A loop proline, flanked by a phenylalanine and an arginine, marks the site on this HEPN domain-containing protein, with two helices completing the surface. The binder is a nanobody. All structures and binding outcomes here come from computation, and none has been measured.

Target: MKAIDDLSEKAQRFLATATKAIEIGDYDSCASRCYYAMFFMAEAALLTKGLTASSHKGVLSLFSQHFVRAGIFPRSMGRLLNDAYDKRVIGDYGIGLMLDPNEVQQLLIDAQAFVQSVSAYLEQWKQNQETNSAN

Starting nanobody: QLQLQESGPGLVKPSETLSLTCTVSGGSVSDPNYFWGWIRQPPGKGLEWIGHINFVRFTDYNPSLENRVTISVDTSKNQFSLKLSSVTAADTAVYYCARGSFFNPRGDHRGQGTLVTVSS

A model of the two together, with the target as the first chain:
């Protein structure tokens, strides 16, 4: 419960930082922060099933398997997370490559929506846990 | 009480776009806990899931249809819609709108259904 809350709070802080970064034209920082915000939410969702992974790709794979392919989250959310991972690599480590400002603006919008979708799941999961504990 | 009502033309010509709307009452298409979607049943066949959309417009479509399907939401009218392009006689079916959730994502309620016939 506390780890899930900590990850969710961290995701919100990263989105706030992403918003500031794009306002000053730092598209690399914005893309990186958007990815990490979604990554933390994916980790939080995995914890509701008792799952963790030791690598970025491990988290993405488990999220796909246990949430997207299971039908809990739409496939477009899985594609978004994978695309953001690629943009994060370019933003963090790419030299001589530039992210398209329009694509980064859309990524920020989509990352906010991704975090909202997973947050709704986490809230419903918490309510289900509280109901079971109240028995 | 939640009610889902399909509306749209019952007859569509081949190669044209099938367009349906679902009006939601007793609930909100903006509710974060729910997904809004479409299923269909061709004559003499089982139910086929078409796709759904969530409150922030992420979509999931049946892979066999995804190149022809668009599902969208109109929050001002509390409606969601289906567009299926390039229809053929194989798309003749009863179409149902449906609501799903995180723990029942393919549906826990559906409308009465509307027959759409693809014919010249």
């Amino acid at each position: 419960m506390k780890a899930i809350d900590d990850l969710s709070e961290k995701a919100q802080r990263f989105l706030a930082t992403a918003t500031k970064a794009i306002e000053i034209g730092d598209y690399d920082s914005c893309a990186s922060r958007c990815y990490y915000a979604m990554f933390f939410m994916a980790e939080a969702a995995l914890l509701t099933k008792g799952l963790t992974a030791s690598s970025h790709k491990g988290v993405l794979s488990l999220f796909s398997q246990h949430f997207v392919r299971a039908g809990i989250f739409p496939r477009s959310m899985g594609r978004l997370l994978n695309d953001a991972y690629d943009k994060r690599v370019i933003g963090d480590y790419g030299i001589g490559l530039m992210l398209d400002p329009n694509e980064v603006q859309q990524l920020l919008i989509d990352a906010q929506a991704f975090v909202q979708s997973v947050s709704a799941y986490l809230e419903q999961w918490k309510q289900n846990q509280e109901t079971n504990s109240a028995n | 009480q939640l009610q889902l009502q399909e509306s749209g033309p019952g007859l569509v010509k081949p190669s044209e776009t099938l367009s349906l709307t679902c009006t939601v009452s007793g609930g909100s298409v903006s509710d974060p806990n729910y997904f809004w979607g479409w299923i269909r049943q061709p004559p003499g066949k089982g139910l086929e899931w078409i796709g759904h959309i969530n409150f922030v417009r992420f979509t999931d479509y049946n892979p066999s249809l995804e190149n022809r399907v668009t599902i969208s939401v109109d929050t001002s009218k509390n409606q969601f819609s289906l567009k299926l392009s390039s229809v053929t006689a194989a798309d003749t079916a009863v179409y149902y709108c449906a609501r799903g959730s995180f723990f029942n994502p393919r549906g826990d309620h559906r409308g009465q259904g509307t027959l759409v016939t693809v014919s010249s």

Numbering runs sequentially along each chain, without an antibody scheme. Each candidate is made from and compared with the reference, the best design so far.

## Candidate 1

The binder's Phe55 touches target Gln116 and Ser117, its Phe103 touches Tyr121 and Gln124, and its Pro105 touches Gly71. What does Phe55Glu/Phe103Asn/Pro105Asn do?

Prediction: It ranks far lower, with no reliable placement. Making these nonpolar residues polar probably costs packing, though no single swap can be blamed.

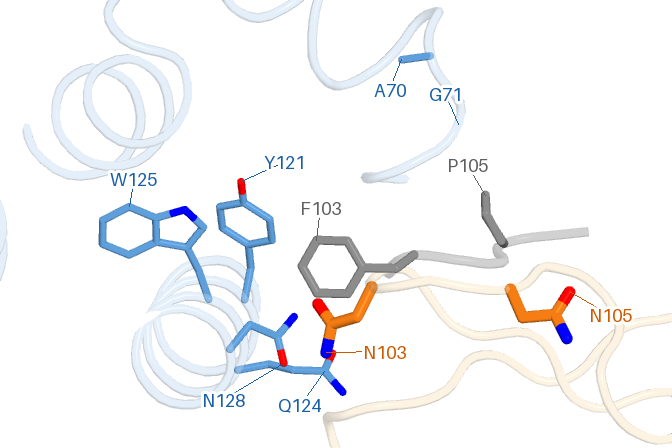
Pro105Asn and Phe103Asn overlaid on the reference pose, with old side chains gray, new ones orange, and target residues, including Gly71, Tyr121 and Gln124, blue. Only one of the repeated predictions is pictured each time, with dashes for its possible hydrogen bonds; a bond that most other predictions lack is treated as absent in the text.

## Candidate 2

Val56 in the binder's CDR2 loop rests against target Ala113. How does Val56Leu fare?

Prediction: Affinity is expected to fall sharply, and the binding position becomes uncertain. Leucine may be too long to fit against this helix.

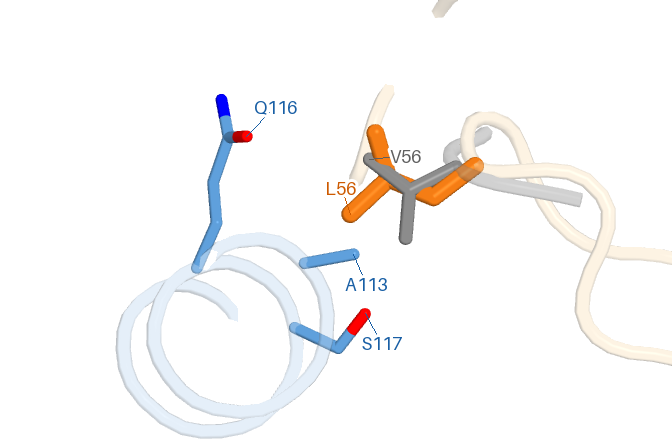
Val56Leu beside target Ala113, Gln116 and Ser117.

## Candidate 3

CDR2's Asp60 touches target Pro74 and forms a salt bridge with Arg75. What follows from Asp60Glu?

Prediction: It scores far below the reference, without a dependable pose. The charge is unchanged, so the extra length probably spoils the geometry.

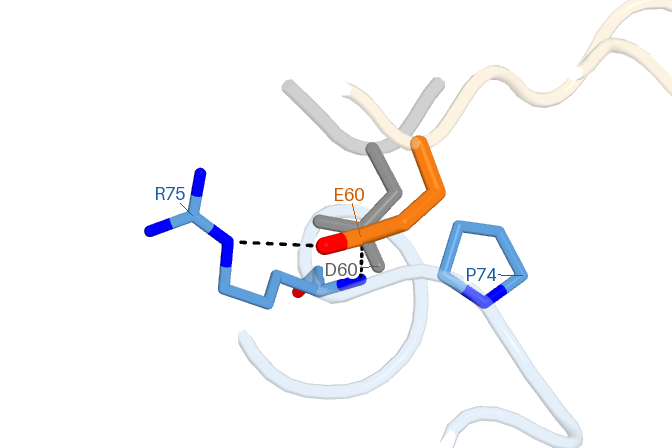
Asp60Glu beside target Pro74 and Arg75.

## Candidate 4

CDR2's Thr59 hydrogen-bonds through its backbone to target Ser76. Does Thr59Leu matter?

Prediction: The swap is predicted to impair binding severely, leaving no clear placement. Threonine's branched side chain may help hold that backbone in position.

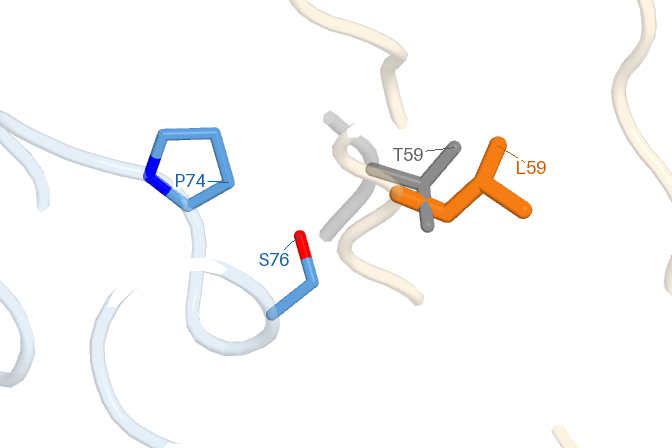
Thr59Leu beside target Pro74 and Ser76.

## Candidate 5

CDR1's Phe35 leans on target Ile72. What happens with Phe35Trp?

Prediction: It ranks lower. Tryptophan keeps no consistent target contact, perhaps because its larger ring system fits poorly beside the loop.

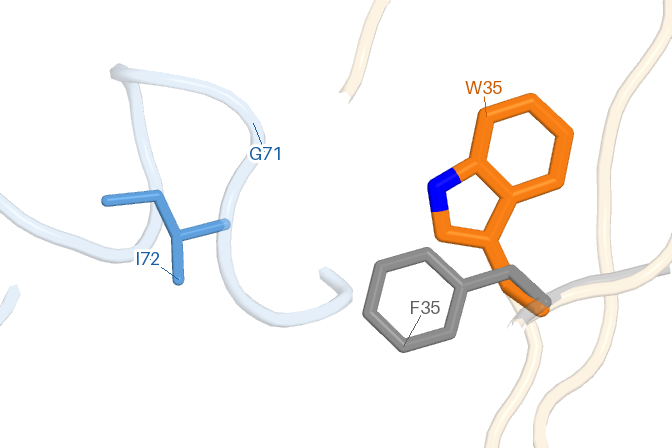
Phe35Trp beside target Gly71 and Ile72.

## Candidate 6

What if Phe35Leu replaces that same ring against target Ile72?

Prediction: This is expected to enhance affinity and becomes the reference. Leu35 meets target Pro74 instead, suggesting that a smaller nonpolar group settles more easily here.

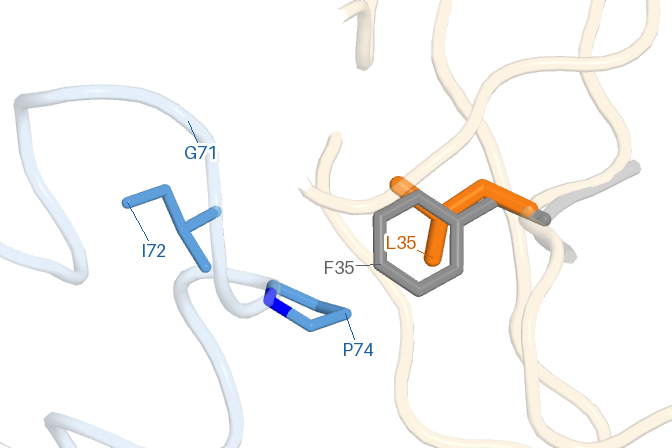
Phe35Leu beside target Gly71, Ile72 and Pro74.

## Candidate 7

CDR2's Asn54 hydrogen-bonds to target Ser117. How does Asn54Leu compare?

Prediction: It scores above the reference and is carried forward. Leu54 lies against target Pro74, whose nonpolar ring plausibly suits it. Elsewhere, binder Pro32 reaches target Ala120 and binder Asn33 hydrogen-bonds to Gln124. Binder Phe55, Val56 and Phe58 lose their respective packing with Ser117, Ala113 and Ser76.

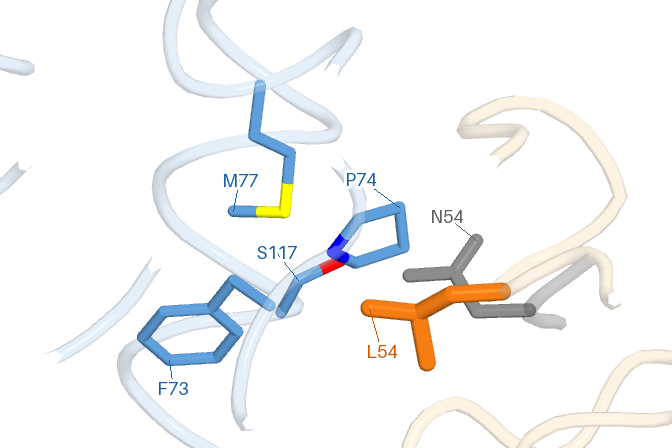
Asn54Leu beside target Phe73, Pro74, Met77 and Ser117.

## Candidate 8

Binder Asn33 now bonds to target Gln124, while binder Leu35 and Leu54 meet Pro74. What comes of Asn33Tyr/Leu35His/Leu54Asp?

Prediction: A much weaker binder is expected, with no trustworthy pose. Polar groups around Pro74 may contribute, as may losing the Asn33 amide.

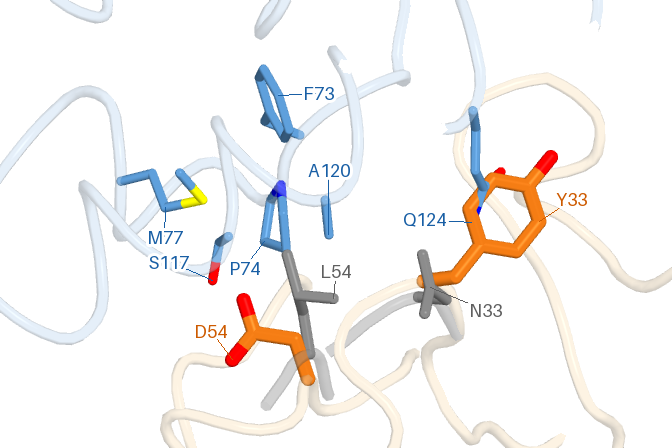
Leu54Asp and Asn33Tyr overlaid on the reference pose, near target Pro74 and Gln124.

## Candidate 9

CDR2's Phe55 now touches target Ala113 and Gln116. What does Phe55Tyr change?

Prediction: It ranks about level, so the reference stays. Tyrosine keeps the same contacts, and its hydroxyl apparently adds little.

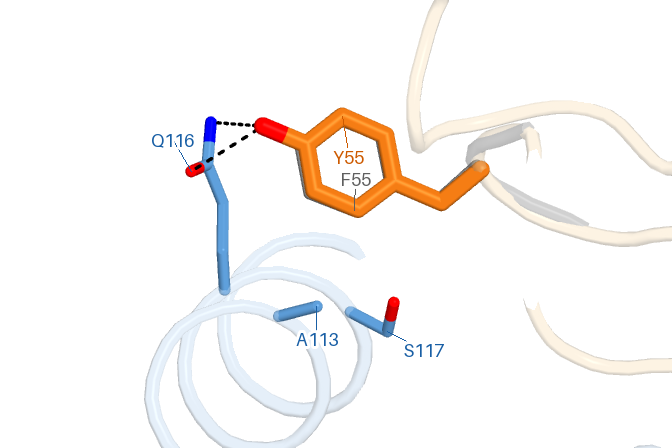
Phe55Tyr beside target Ala113, Gln116 and Ser117.

## Candidate 10

Binder Leu54 sits against target Pro74. Where does Leu54Gln rank?

Prediction: Far lower, and the complex cannot be modelled reliably. A long polar side chain seems a poor substitute for leucine against proline.

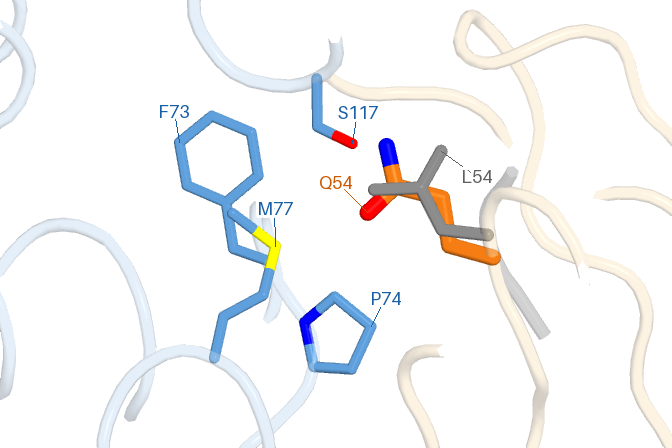
Leu54Gln beside target Pro74, Met77 and Ser117.

## Candidate 11

CDR3's Pro105 only grazes target Gly71 and Ile72. What is the effect of Pro105Glu?

Prediction: It is expected to reduce affinity greatly. Glu105 does touch Gly71, so contacts alone do not explain this. Proline may help shape CDR3.

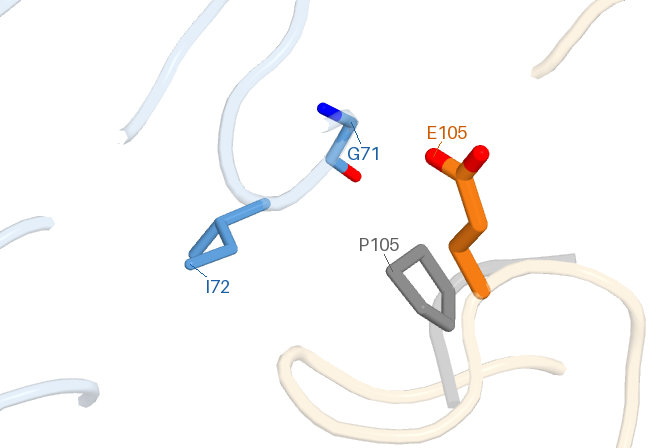
Pro105Glu beside target Gly71 and Ile72.

## Candidate 12

Leu54Tyr puts an aromatic ring where the binder's leucine meets target Pro74. How does it fare?

Prediction: It scores far below the reference, with no settled placement. Tyrosine may be too bulky for this space.

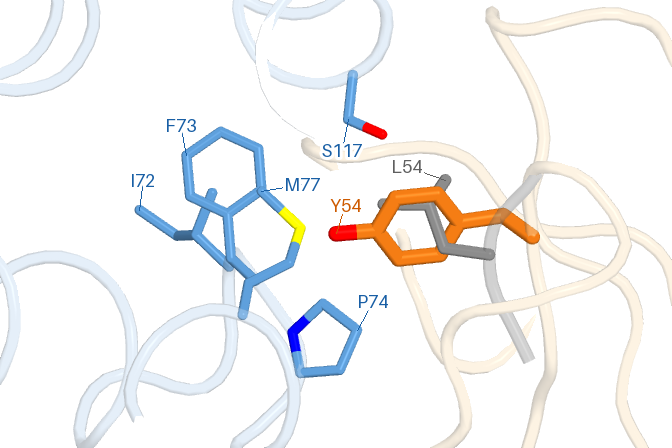
Leu54Tyr beside target Ile72, Phe73 and Pro74.

## Candidate 13

The binder's Arg57 forms a salt bridge with target Asp110, its Phe103 touches Tyr121 and Gln124, and its Pro105 grazes Gly71 and Ile72. What does Arg57Asn/Phe103Tyr/Pro105Ser do?

Prediction: Binding is predicted to suffer greatly. Asn57 hydrogen-bonds to Asp110 and touches target Ala113, Ser105 bonds to Gly71's backbone, and binder Phe58 regains target Ser76, but Tyr103 only skims the helix. The new contacts may not repay the lost salt bridge, aromatic packing and proline rigidity.

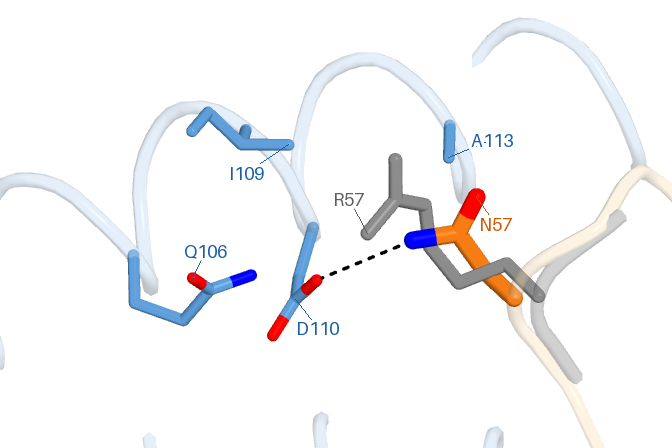
Arg57Asn beside target Asp110 and Ala113.

## Candidate 14

What if Leu54Asp alone replaces the binder's leucine against target Pro74?

Prediction: It ranks lower and adopts a different pose. Asp54 hydrogen-bonds to target Tyr36 and His56 and forms a salt bridge with Arg88. The move suggests that a charge is unwelcome beside Pro74.

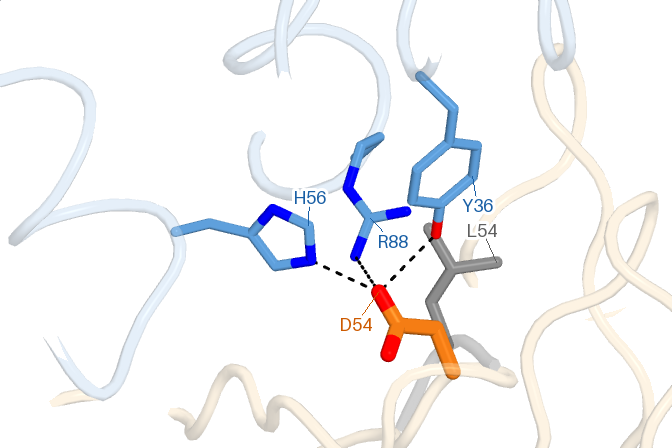
Leu54Asp with the reference overlaid on the new pose, near target Tyr36, His56 and Arg88.

## Candidate 15

The binder's Asn33 bonds to target Gln124, its Leu54 meets Pro74, and its Pro105 brushes Gly71 and Ile72. How does Asn33Gly/Leu54Gln/Pro105Thr compare?

Prediction: It is expected to be a far weaker binder. Gly33 keeps only the backbone bond to Gln124, and binder Arg57 loses packing with target Asp110. Gln54 touches Pro74 and bonds to target Ser117, while Thr105 touches Ile72 and bonds to Gly71's backbone. Leu54Gln fared badly alone, making it a likely contributor.

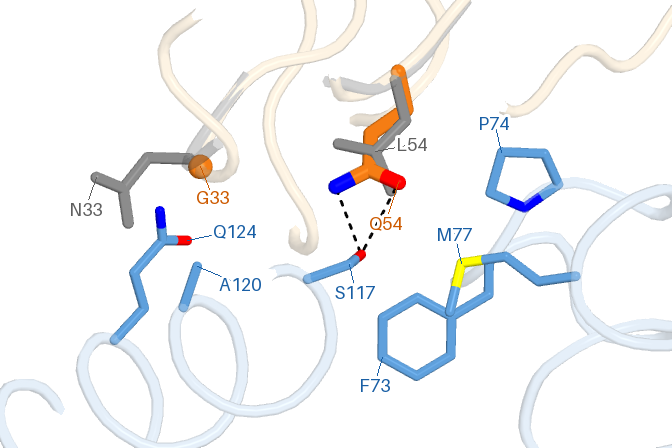
Leu54Gln and Asn33Gly near target Pro74, Ser117 and Gln124.

## Candidate 16

The binder's Pro32 touches target Ala120, its Leu35 touches Pro74, and its Phe55 touches Ala113 and Gln116. What follows from Pro32Arg/Leu35Phe/Phe55Asn?

Prediction: The combination is predicted to improve binding and becomes the reference. Arg32 lies against Gln116, the restored Phe35 meets Pro74, and Asn55 hydrogen-bonds to target Ser117 and Ala113's backbone. Binder Phe102 loses target Ile72. Polar side chains may suit this partly polar helix face, but no swap can be credited alone.

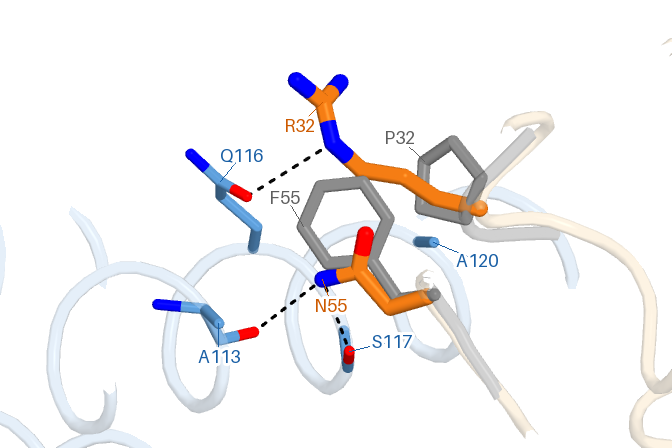
Phe55Asn and Pro32Arg near target Ala113, Gln116, Ser117 and Ala120.

## Candidate 17

The binder's Arg32 touches target Gln116, its His52 grazes Pro74, and its Phe58 nestles among Pro74, Met77, Leu80, Ala113, Phe114 and Ser117. What happens with Arg32Phe/His52Leu/Phe58Val?

Prediction: It ranks far lower, with no credible pose. Valine probably underfills the pocket that held Phe58, although the other swaps may also matter.

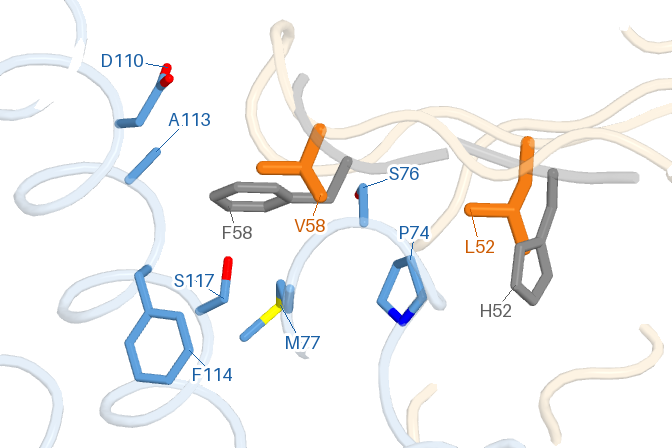
Phe58Val and His52Leu near target Pro74, Met77 and Phe114.

## What the target favors

Candidate 16 is the best overall and ranks far above the start. It carries Pro32Arg/Asn54Leu/Phe55Asn, with position 35 back to phenylalanine, and its interface is modelled with confidence.

Final nanobody: QLQLQESGPGLVKPSETLSLTCTVSGGSVSDRNYFWGWIRQPPGKGLEWIGHILNVRFTDYNPSLENRVTISVDTSKNQFSLKLSSVTAADTAVYYCARGSFFNPRGDHRGQGTLVTVSS

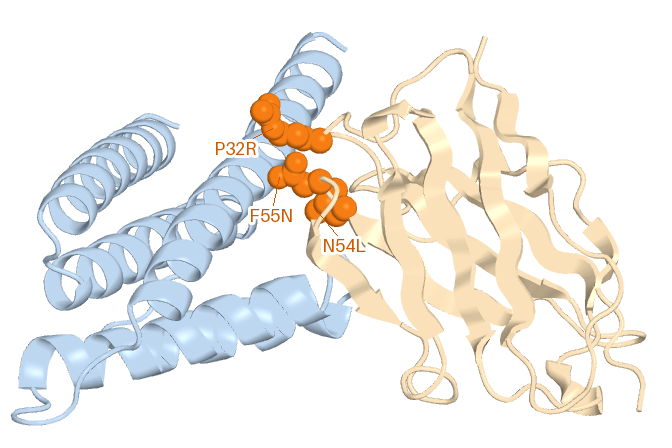
The final complex, with the target pale blue, the binder pale orange, and side chains that differ from the start as orange spheres.

The predictions favor a nonpolar core around target Pro74: binder Phe58 in the neighboring pocket, leucine at 54, and leucine or phenylalanine at 35. In CDR3, Phe102 and Phe103 extend the packing along the helix around target Gln124.

Polar contacts surround this core. Binder Asp60 and framework Glu66 pair with target Arg75, and binder Arg57 pairs with Asp110. The backbones of binder Thr59 and Tyr61 bond to target Ser76 and Arg75, while binder Asn33 and Asn55 bond to Gln124 and Ser117, respectively.

The predictions disfavor tryptophan at binder position 35, glutamine, aspartate or tyrosine at 54, and glutamate in place of Pro105. They also argue against the longer side chains tried at 56, 59 and 60, even where the swap looks conservative.